Researcher: The target is an AA1-like domain-containing protein from Penicillium.

Target sequence: MKFITIATTLAAASAAVAAPHTAKRDLRPISLTSLAADYYDQTPPASTTVSFQLSDPNTNIETACDAVWSVGGAGTTKYNCSDHTYQLNFPNGIYNIEDFMIQISRPDGSESGKARAYGNDWKCEKKDGYPSESCRWDGVFHVGVSK

Starting minibinder: QEITWEELQEEDRAFQEELTEDWEKVLAEEGNTERGKAKLEAIRKKQRNFRKYILKELPKIREREREEEQQ

Predicted complex (target, then binder):
Amino acid sequence: MKFITIATTLAAASAAVAAPHTAKRDLRPISLTSLAADYYDQTPPASTTVSFQLSDPNTNIETACDAVWSVGGAGTTKYNCSDHTYQLNFPNGIYNIEDFMIQISRPDGSESGKARAYGNDWKCEKKDGYPSESCRWDGVFHVGVSK
Amino acid sequence: QEITWEELQEEDRAFQEELTEDWEKVLAEEGNTERGKAKLEAIRKKQRNFRKYILKELPKIREREREEEQQ
Repeated sequence: MKFITIATTLAAASAAVAAPHTAKRDLRPISLTSLAADYYDQTPPASTTVSFQLSDPNTNIETACDAVWSVGGAGTTKYNCSDHTYQLNFPNGIYNIEDFMIQISRPDGSESGKARAYGNDWKCEKKDGYPSESCRWDGVFHVGVSK
Repeated sequence: QEITWEELQEEDRAFQEELTEDWEKVLAEEGNTERGKAKLEAIRKKQRNFRKYILKELPKIREREREEEQQ
């Protein structure tokens, strides 16, 4: 019998959640608004675009970011955010536009974090045409960061 | 019979490269003829079918990885 898991005493975790601190060195989450992804497959190779506005309360920087990820490619994006203030990466690729990981980091290594675009707030619609699927995050998407 | 994550990624890369080459060849050889349009649409269908295959296999790969990590 697998021990599933106490799941986490998540409940107990709620007490841990209340524990405030690793101190003032904890960074506040980065906020993404207008997070959107579009999947294009009318001409090979297939690709996914991702775009959002970024607001970082730790730096007071606001910037716009976008990327193109290609199926089978290295997952490399050409320009992630204006003036290179932040780097955007997809550590597991975007093989499913409805469920993927977004990584945001600072080039100087001062902040990095990952968050998953999926679930009920990730509103996806299949379409006939160009794009063939679009997803939009309902609300503000938060990325927890640390050093 | 079981495909790994790395094998799926390589299969996808190779498939996309092949479809792109076929697409360019159809454009170069057939242009906007009705025959050419039909061939381009057949390529789109292959790409859509391959995406269905990827989406079907990905959860299986993730589950096997999870089970292996628990051992």

Modeller: Every structure and outcome here is a computed view of the interface, not a laboratory measurement.

Researcher: What does glutamine 16 to methionine do, in the binder's first helix?

Modeller: Predicted binding is about the same, so the starting design remains the baseline. Methionine keeps the contacts with the target's Pro45 and Val71 but loses glutamine's hydrogen bond to the Ala46 backbone. Its nonpolar chain may suit those neighbours well enough to offset the loss.

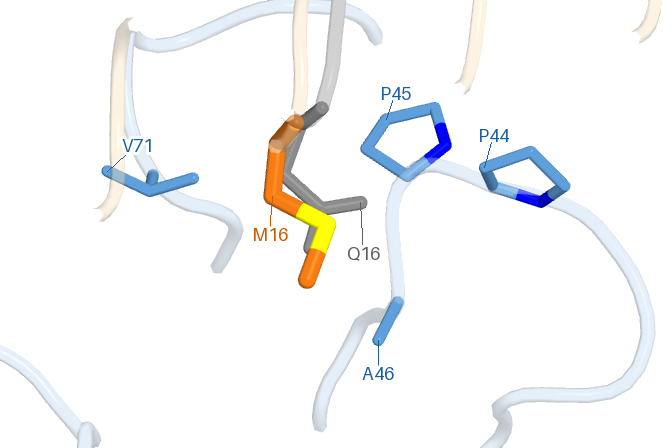
Glutamine 16 to methionine near target Pro45, Ala46 and Val71, with the old side chain gray, the new one orange and target residues blue. These views use one predicted model apiece and draw its polar contacts as dashes; only those that persist from model to model count as bonds in the text.

Researcher: And arginine 44 to isoleucine, in the second helix?

Modeller: Predicted affinity increases, and this becomes the baseline. Arginine hydrogen-bonds to the side chain and backbone of target Gln42, whereas isoleucine simply rests against that residue. Binder Arg48 also gains a salt bridge with target Asp41, and binder Arg51 is no longer near the target's positive Lys126. The benefit may come partly from these better charge pairings.

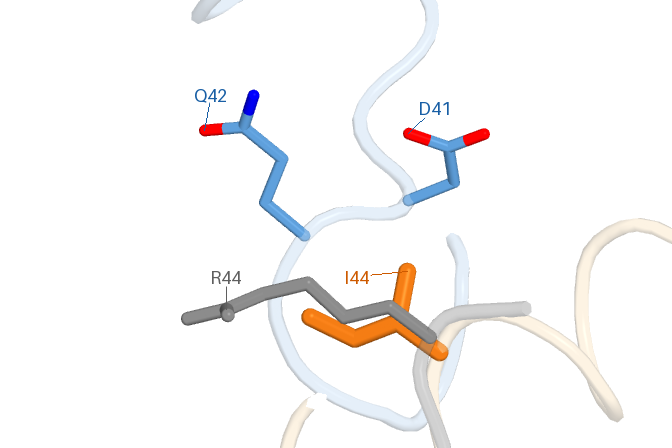
Arginine 44 to isoleucine, with target Asp41 and Gln42.

Researcher: What about aspartate 12 to tyrosine, in the first helix?

Modeller: The design is predicted to bind more tightly, and the swap is kept. In the baseline, aspartate touches only Val71 on the target, while tyrosine reaches both Val71 and Tyr95. An aromatic ring probably suits this largely nonpolar patch better than a carboxylate, which is costly to take out of water.

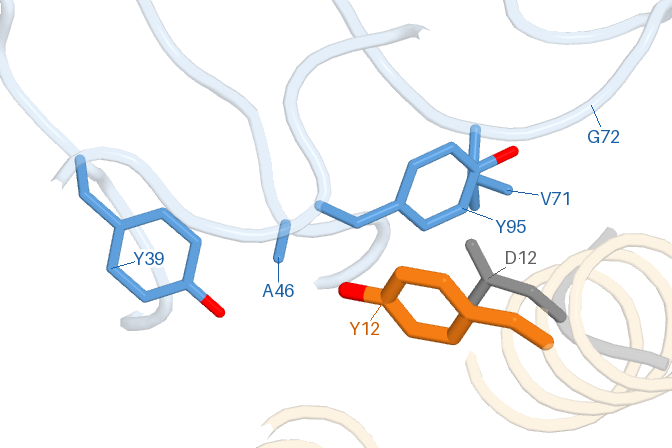
Aspartate 12 to tyrosine, with target Val71, Gly72 and Tyr95.

Researcher: Suppose a trial combines tyrosine 12 to methionine with glutamine 47 to valine and arginine 62 to tryptophan, the latter two in the second helix.

Modeller: Predicted binding is far weaker, and the binder sits differently. Met12 meets target Asn92 and Tyr95, leaving Val71. Val47 touches that valine but cannot make glutamine's hydrogen bonds to the target backbone at Asp41 and Ala46. Trp62 lies against target Tyr118 and Gly119, without arginine's salt bridge to Asp99. No single swap can be blamed, and none is kept.

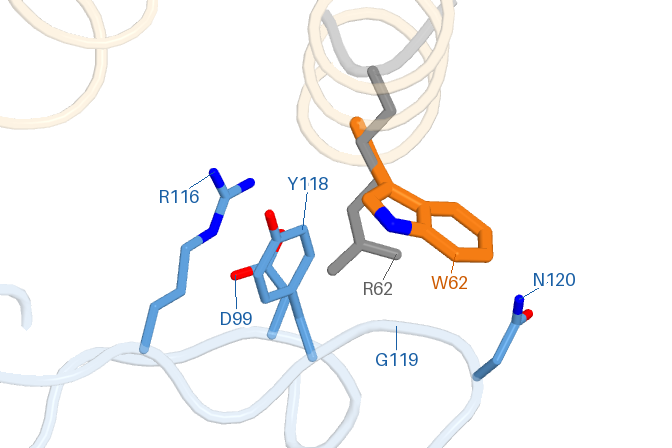
Arginine 62 to tryptophan in overlaid designs, with target Asp99, Arg116, Tyr118 and Gly119.

Researcher: How does glutamine 9 to histidine fare, in the first helix?

Modeller: Computed binding goes down, so glutamine stays. It only grazes target Val71 and Tyr95, whereas histidine hydrogen-bonds to Tyr95, and binder Arg13 gains contact with Val71. These added contacts don't explain the decline.

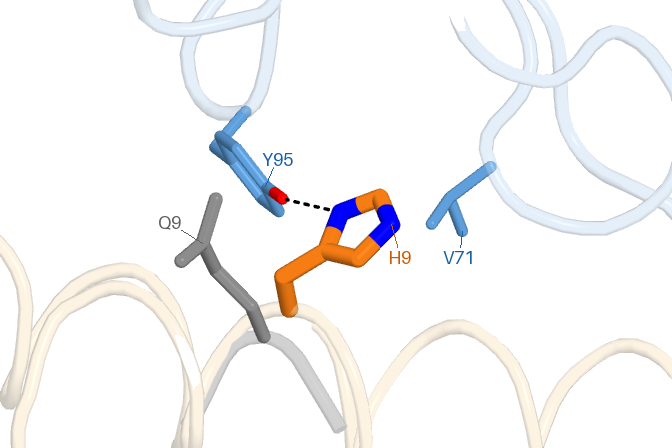
Glutamine 9 to histidine, with target Val71 and Tyr95.

Researcher: And glutamate 68 to arginine, near the end of the second helix?

Modeller: Predicted affinity is essentially unchanged, and the baseline stands. Neither side chain makes a lasting contact with the target, which probably explains why reversing the charge matters so little.

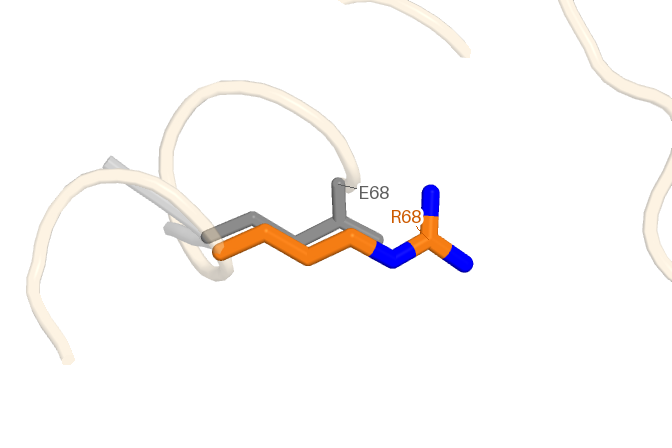
Glutamate 68 to arginine, with no target residue close enough to draw.

Researcher: What happens with arginine 13 to glutamine, arginine 51 to leucine and arginine 62 to asparagine together?

Modeller: That is a much poorer predicted binder, and it is dropped. In the baseline, Arg13 on the first helix touches target Gly72. On the second, Arg51 lies against target Tyr39 and pairs with Glu133, while Arg62 pairs with target Asp99. The variant cannot be placed reliably, so its contacts are unknown. Lost salt bridges are a plausible cause, but this trial doesn't separate the swaps.

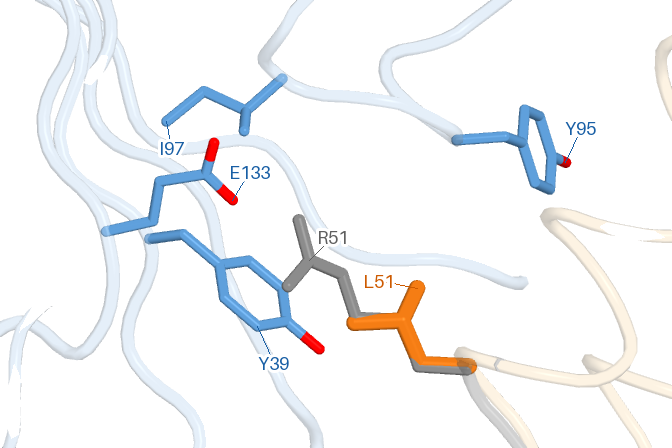
Arginine 51 to leucine, overlaid on the baseline pose, with target Tyr39 and Glu133.

Researcher: What about arginine 62 to lysine alone?

Modeller: Computed binding holds level, and arginine stays. Lysine has no stable target contact, giving up both the salt bridge to target Asp99 and the closeness to the target's positive Arg116. The lost attraction and lost repulsion may roughly cancel.

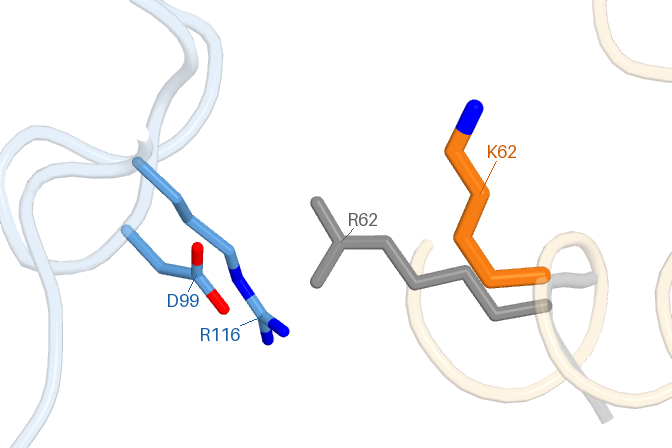
Arginine 62 to lysine, with target Asp99 and Arg116.

Researcher: And leucine 55 to arginine, in the second helix?

Modeller: Predicted affinity decreases, so leucine is retained. Arginine keeps leucine's contact with target Asn96, adds a hydrogen bond to it, and forms salt bridges with Glu98 and Glu133. Binder Gln9 also gains a hydrogen bond to target Tyr95. However, the new charge sits near target Lys126, and binder Arg62 loses its pairing with target Asp99. Repulsion and the cost of shedding water may outweigh the new bonds.

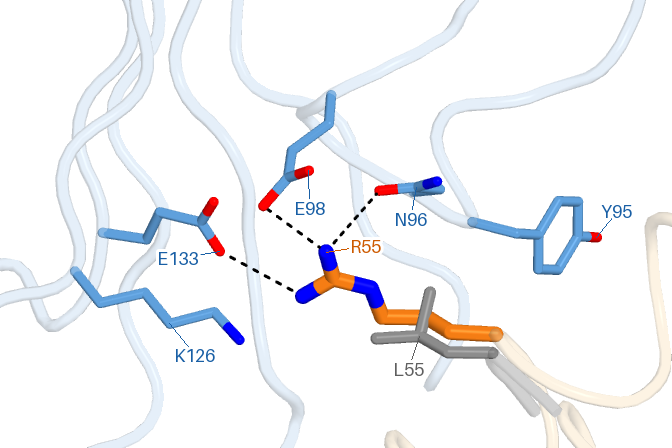
Leucine 55 to arginine, with target Asn96, Glu98, Lys126 and Glu133.

Researcher: What comes of leucine 19 to alanine in the first helix, with arginine 35 to glutamate and isoleucine 54 to valine in the second?

Modeller: Predicted binding is stronger, and all three enter the baseline. Ala19 still touches target Pro44, Val54 only brushes target Tyr95 where isoleucine sat against it, and position 35 has no regular target contact either way. Elsewhere, binder Tyr12 gains target Trp69 and binder Thr20 gains target Gly73, while binder Arg13 and Gln16 lose target Gly72 and Val71, respectively. Smaller side chains may let the helices settle differently, but no swap can take individual credit.

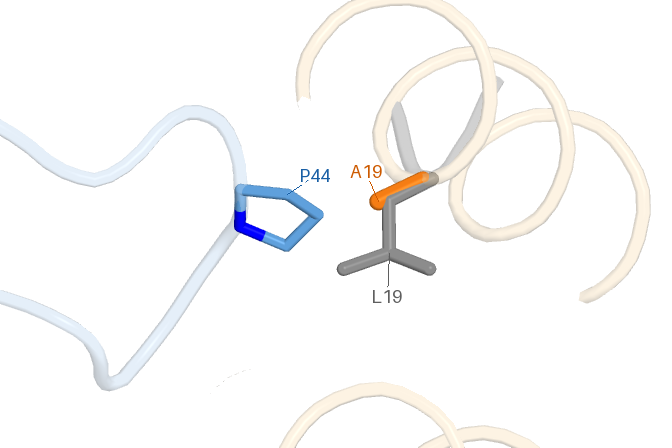
Leucine 19 to alanine, with target Pro44.

Researcher: How about tyrosine 12 to methionine, arginine 13 to methionine and isoleucine 44 to valine?

Modeller: Computed binding goes down sharply, with a different pose, and the baseline holds. Tyr12 spans target Trp69, Val71 and Tyr95, whereas Met12 meets Asn92 and Tyr95. Position 13 moves from the fringe of target Val71 and Gly72 to Asn92, and position 44 leaves target Gln42 to skim Pro44 and Pro45. Both trials with Met12 shift the binder, suggesting that the ring helps seat it, though neither isolates that swap.

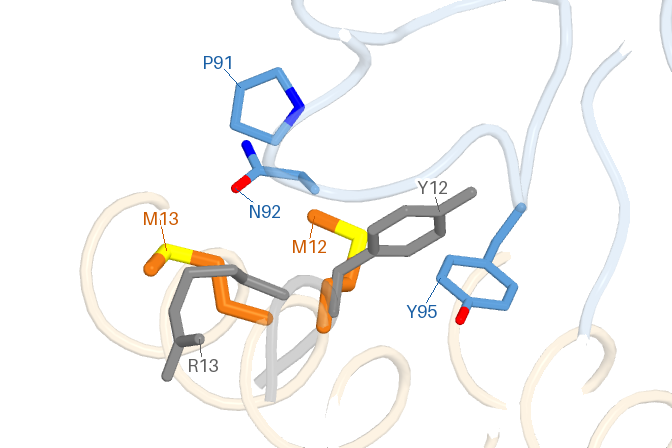
Tyrosine 12 to methionine and arginine 13 to methionine in overlaid designs, with target Pro91, Asn92 and Tyr95.

Researcher: What does glutamine 16 to arginine do?

Modeller: The variant is predicted to bind much more weakly and is set aside. Arginine keeps target Pro45 and adds Val71 and Gly72, hydrogen-bonding to the backbone of Val71 instead of Ala46. Binder Ile44 gains target Thr43, but binder Trp5, Gln9 and Tyr12 lose target Asn92, Tyr95 and Trp69, respectively. Since methionine loses the Ala46 bond harmlessly in the starting design, arginine's bulk or charge is the likelier problem.

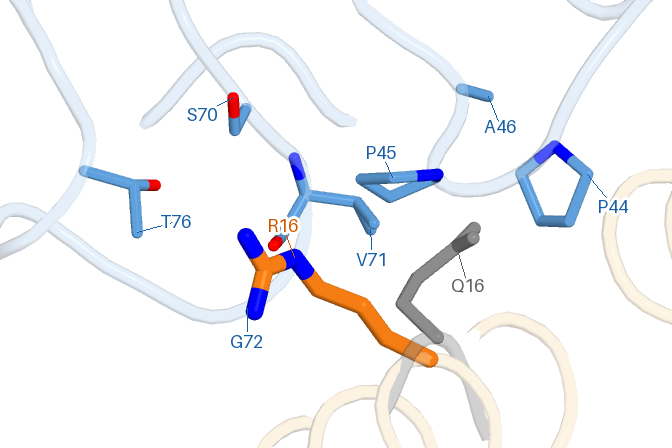
Glutamine 16 to arginine, with target Pro45, Ala46, Val71 and Gly72.

Researcher: And tryptophan 23 to glutamine, further along the first helix?

Modeller: Predicted affinity decreases greatly, so tryptophan stays. Its broad ring covers Thr43 and Pro44 in a target loop. With glutamine, the binder docks differently, and this residue touches target Tyr79 and hydrogen-bonds to its backbone. The ring probably anchors the helix in a way a smaller, polar side chain cannot.

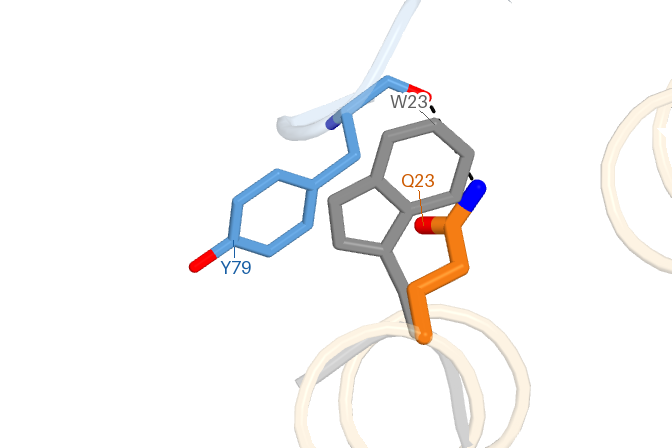
Tryptophan 23 to glutamine in overlaid designs, with target Tyr79.

Researcher: What about arginine 51 to lysine?

Modeller: Predicted binding is far weaker, and the swap is rejected. Arginine lies against target Tyr39 and forms a salt bridge with Glu133, both on strands, while the lysine variant has no dependable placement. Positive charge alone seems insufficient. Arginine's flat guanidinium group may engage the ring and the carboxylate at once, which also fits the earlier trial containing leucine here.

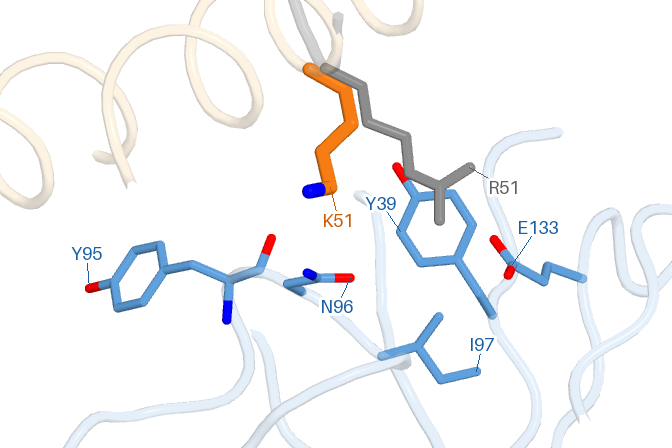
Arginine 51 to lysine, overlaid on the baseline pose, with target Tyr39 and Glu133.

Researcher: How does threonine 20 to isoleucine fare, in the first helix?

Modeller: Computed binding stays about the same, so threonine remains. Both touch target Pro45, but isoleucine exchanges Gly73 for Pro44 and Gly72. Binder Glu17 gains a hydrogen bond to the target's Gly73 backbone, while binder Tyr12 loses target Trp69. The changes appear to balance.

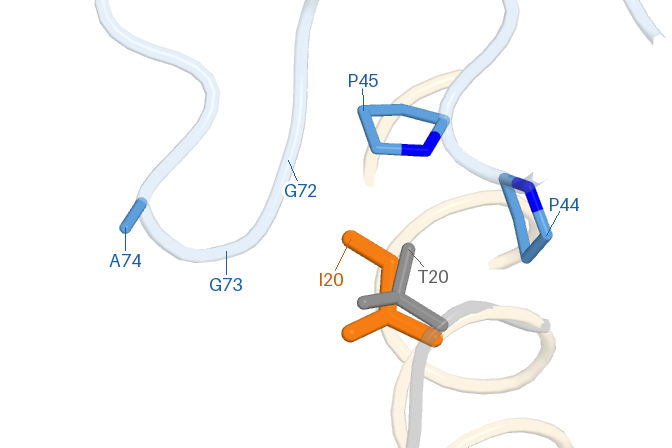
Threonine 20 to isoleucine, with target Pro44, Pro45, Gly72 and Gly73.

Researcher: And glutamine 9 to proline?

Modeller: It makes a far poorer predicted binder and is not kept. In this baseline, glutamine rests against target Tyr95, but with proline the binder's position is too uncertain to assign contacts. Proline lacks the backbone hydrogen that helical bonding needs, so it may distort the stretch carrying the binder's Trp5 and Tyr12.

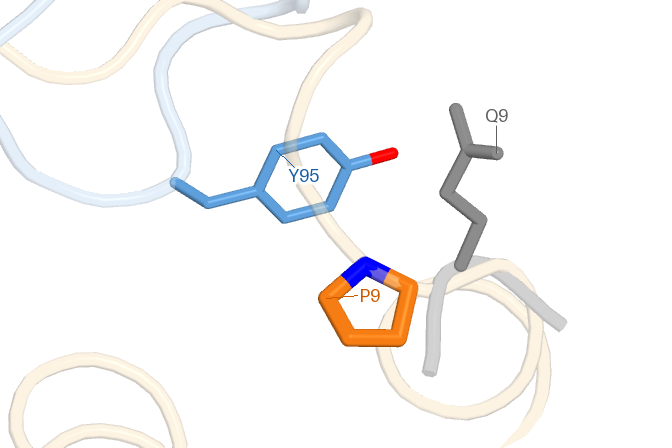
Glutamine 9 to proline, overlaid on the baseline pose, with target Tyr95.

Researcher: What happens with alanine 19 to tyrosine?

Modeller: Predicted affinity hardly moves, and alanine stays. Tyrosine keeps target Pro44, adds Thr43 and hydrogen-bonds to the Asp41 backbone. Binder Gln47 loses its own bond to that backbone and gains one to target Tyr39, while binder Gln16 and Thr20 trade target Pro45 for Val71 and Pro44, respectively. The larger side chain seems to redistribute contacts without net benefit.

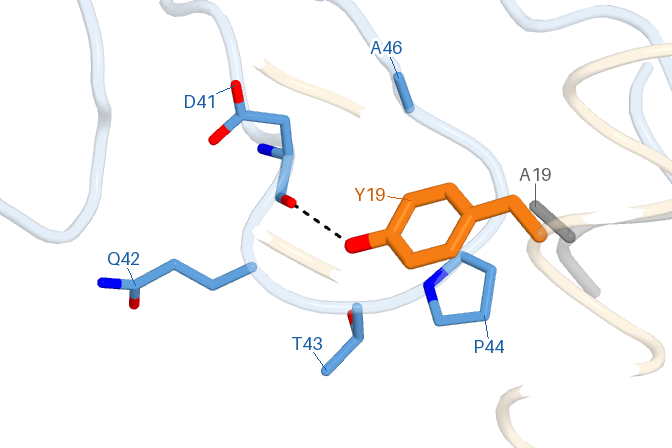
Alanine 19 to tyrosine, with target Asp41, Thr43 and Pro44.

Researcher: What about leucine 58 to valine, in the second helix?

Modeller: Computed binding goes down steeply, so leucine is retained. Leucine sits against target Tyr95, which the shorter valine scarcely reaches, and binder Trp5 loses target Asn92. Reach probably matters here, and valine's lower preference for helices may add to the cost.

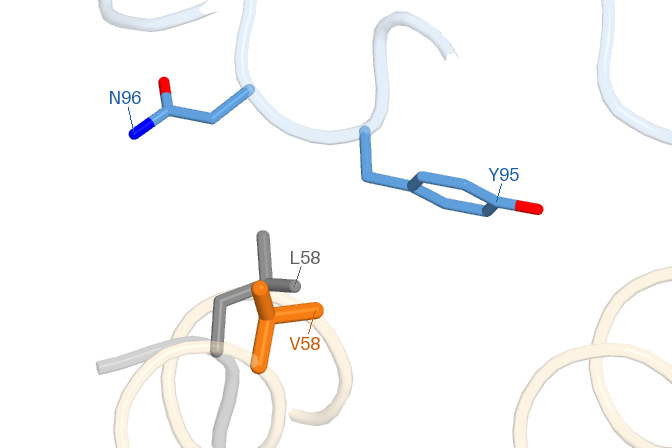
Leucine 58 to valine, with target Tyr95 and Asn96.

Researcher: Which design is best overall?

Modeller: The one carrying aspartate 12 to tyrosine, leucine 19 to alanine, arginine 35 to glutamate, arginine 44 to isoleucine and isoleucine 54 to valine. It is predicted to bind far more tightly than the start, with a confidently modelled interface.

Its sequence: QEITWEELQEEYRAFQEEATEDWEKVLAEEGNTEEGKAKLEAIIKKQRNFRKYVLKELPKIREREREEEQQ

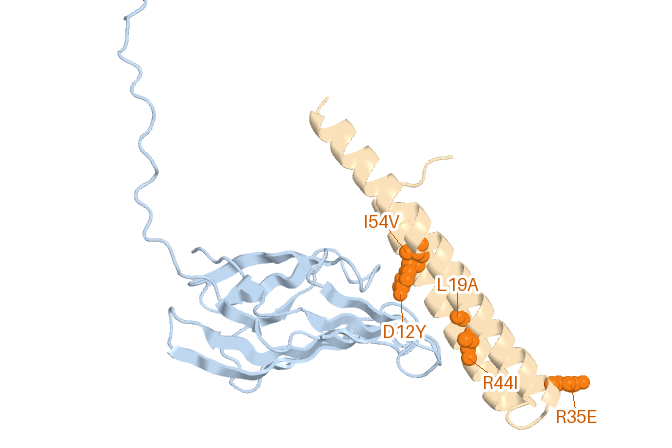
The whole final complex, with the target pale blue, the binder pale orange and side chains that differ from the start as orange spheres.

Researcher: So what does this target want from a binder?

Modeller: On the binder's first helix, the predictions favor two aromatic anchors: Tyr12 against target Trp69, Val71 and Tyr95, and Trp23 over target Thr43 and Pro44. On the second, they favor nonpolar Ile44 beside target Gln42, arginine at 51 for target Tyr39 and Glu133, and leucines at 55 and 58 to reach target Asn96 and Tyr95. Binder Trp5, Gln47 and Arg48 also make contacts, though none is tested alone.

There is more freedom at binder positions 19 and 20, which accept larger side chains, and at 62 and 68. Position 16 takes glutamine or methionine. The predictions argue against arginine at 16 or 55, histidine or proline at 9, and glutamine at 23. Even conservative swaps, lysine at 51 or valine at 58, greatly weaken predicted binding, and an extra hydrogen bond or salt bridge does not reliably strengthen it.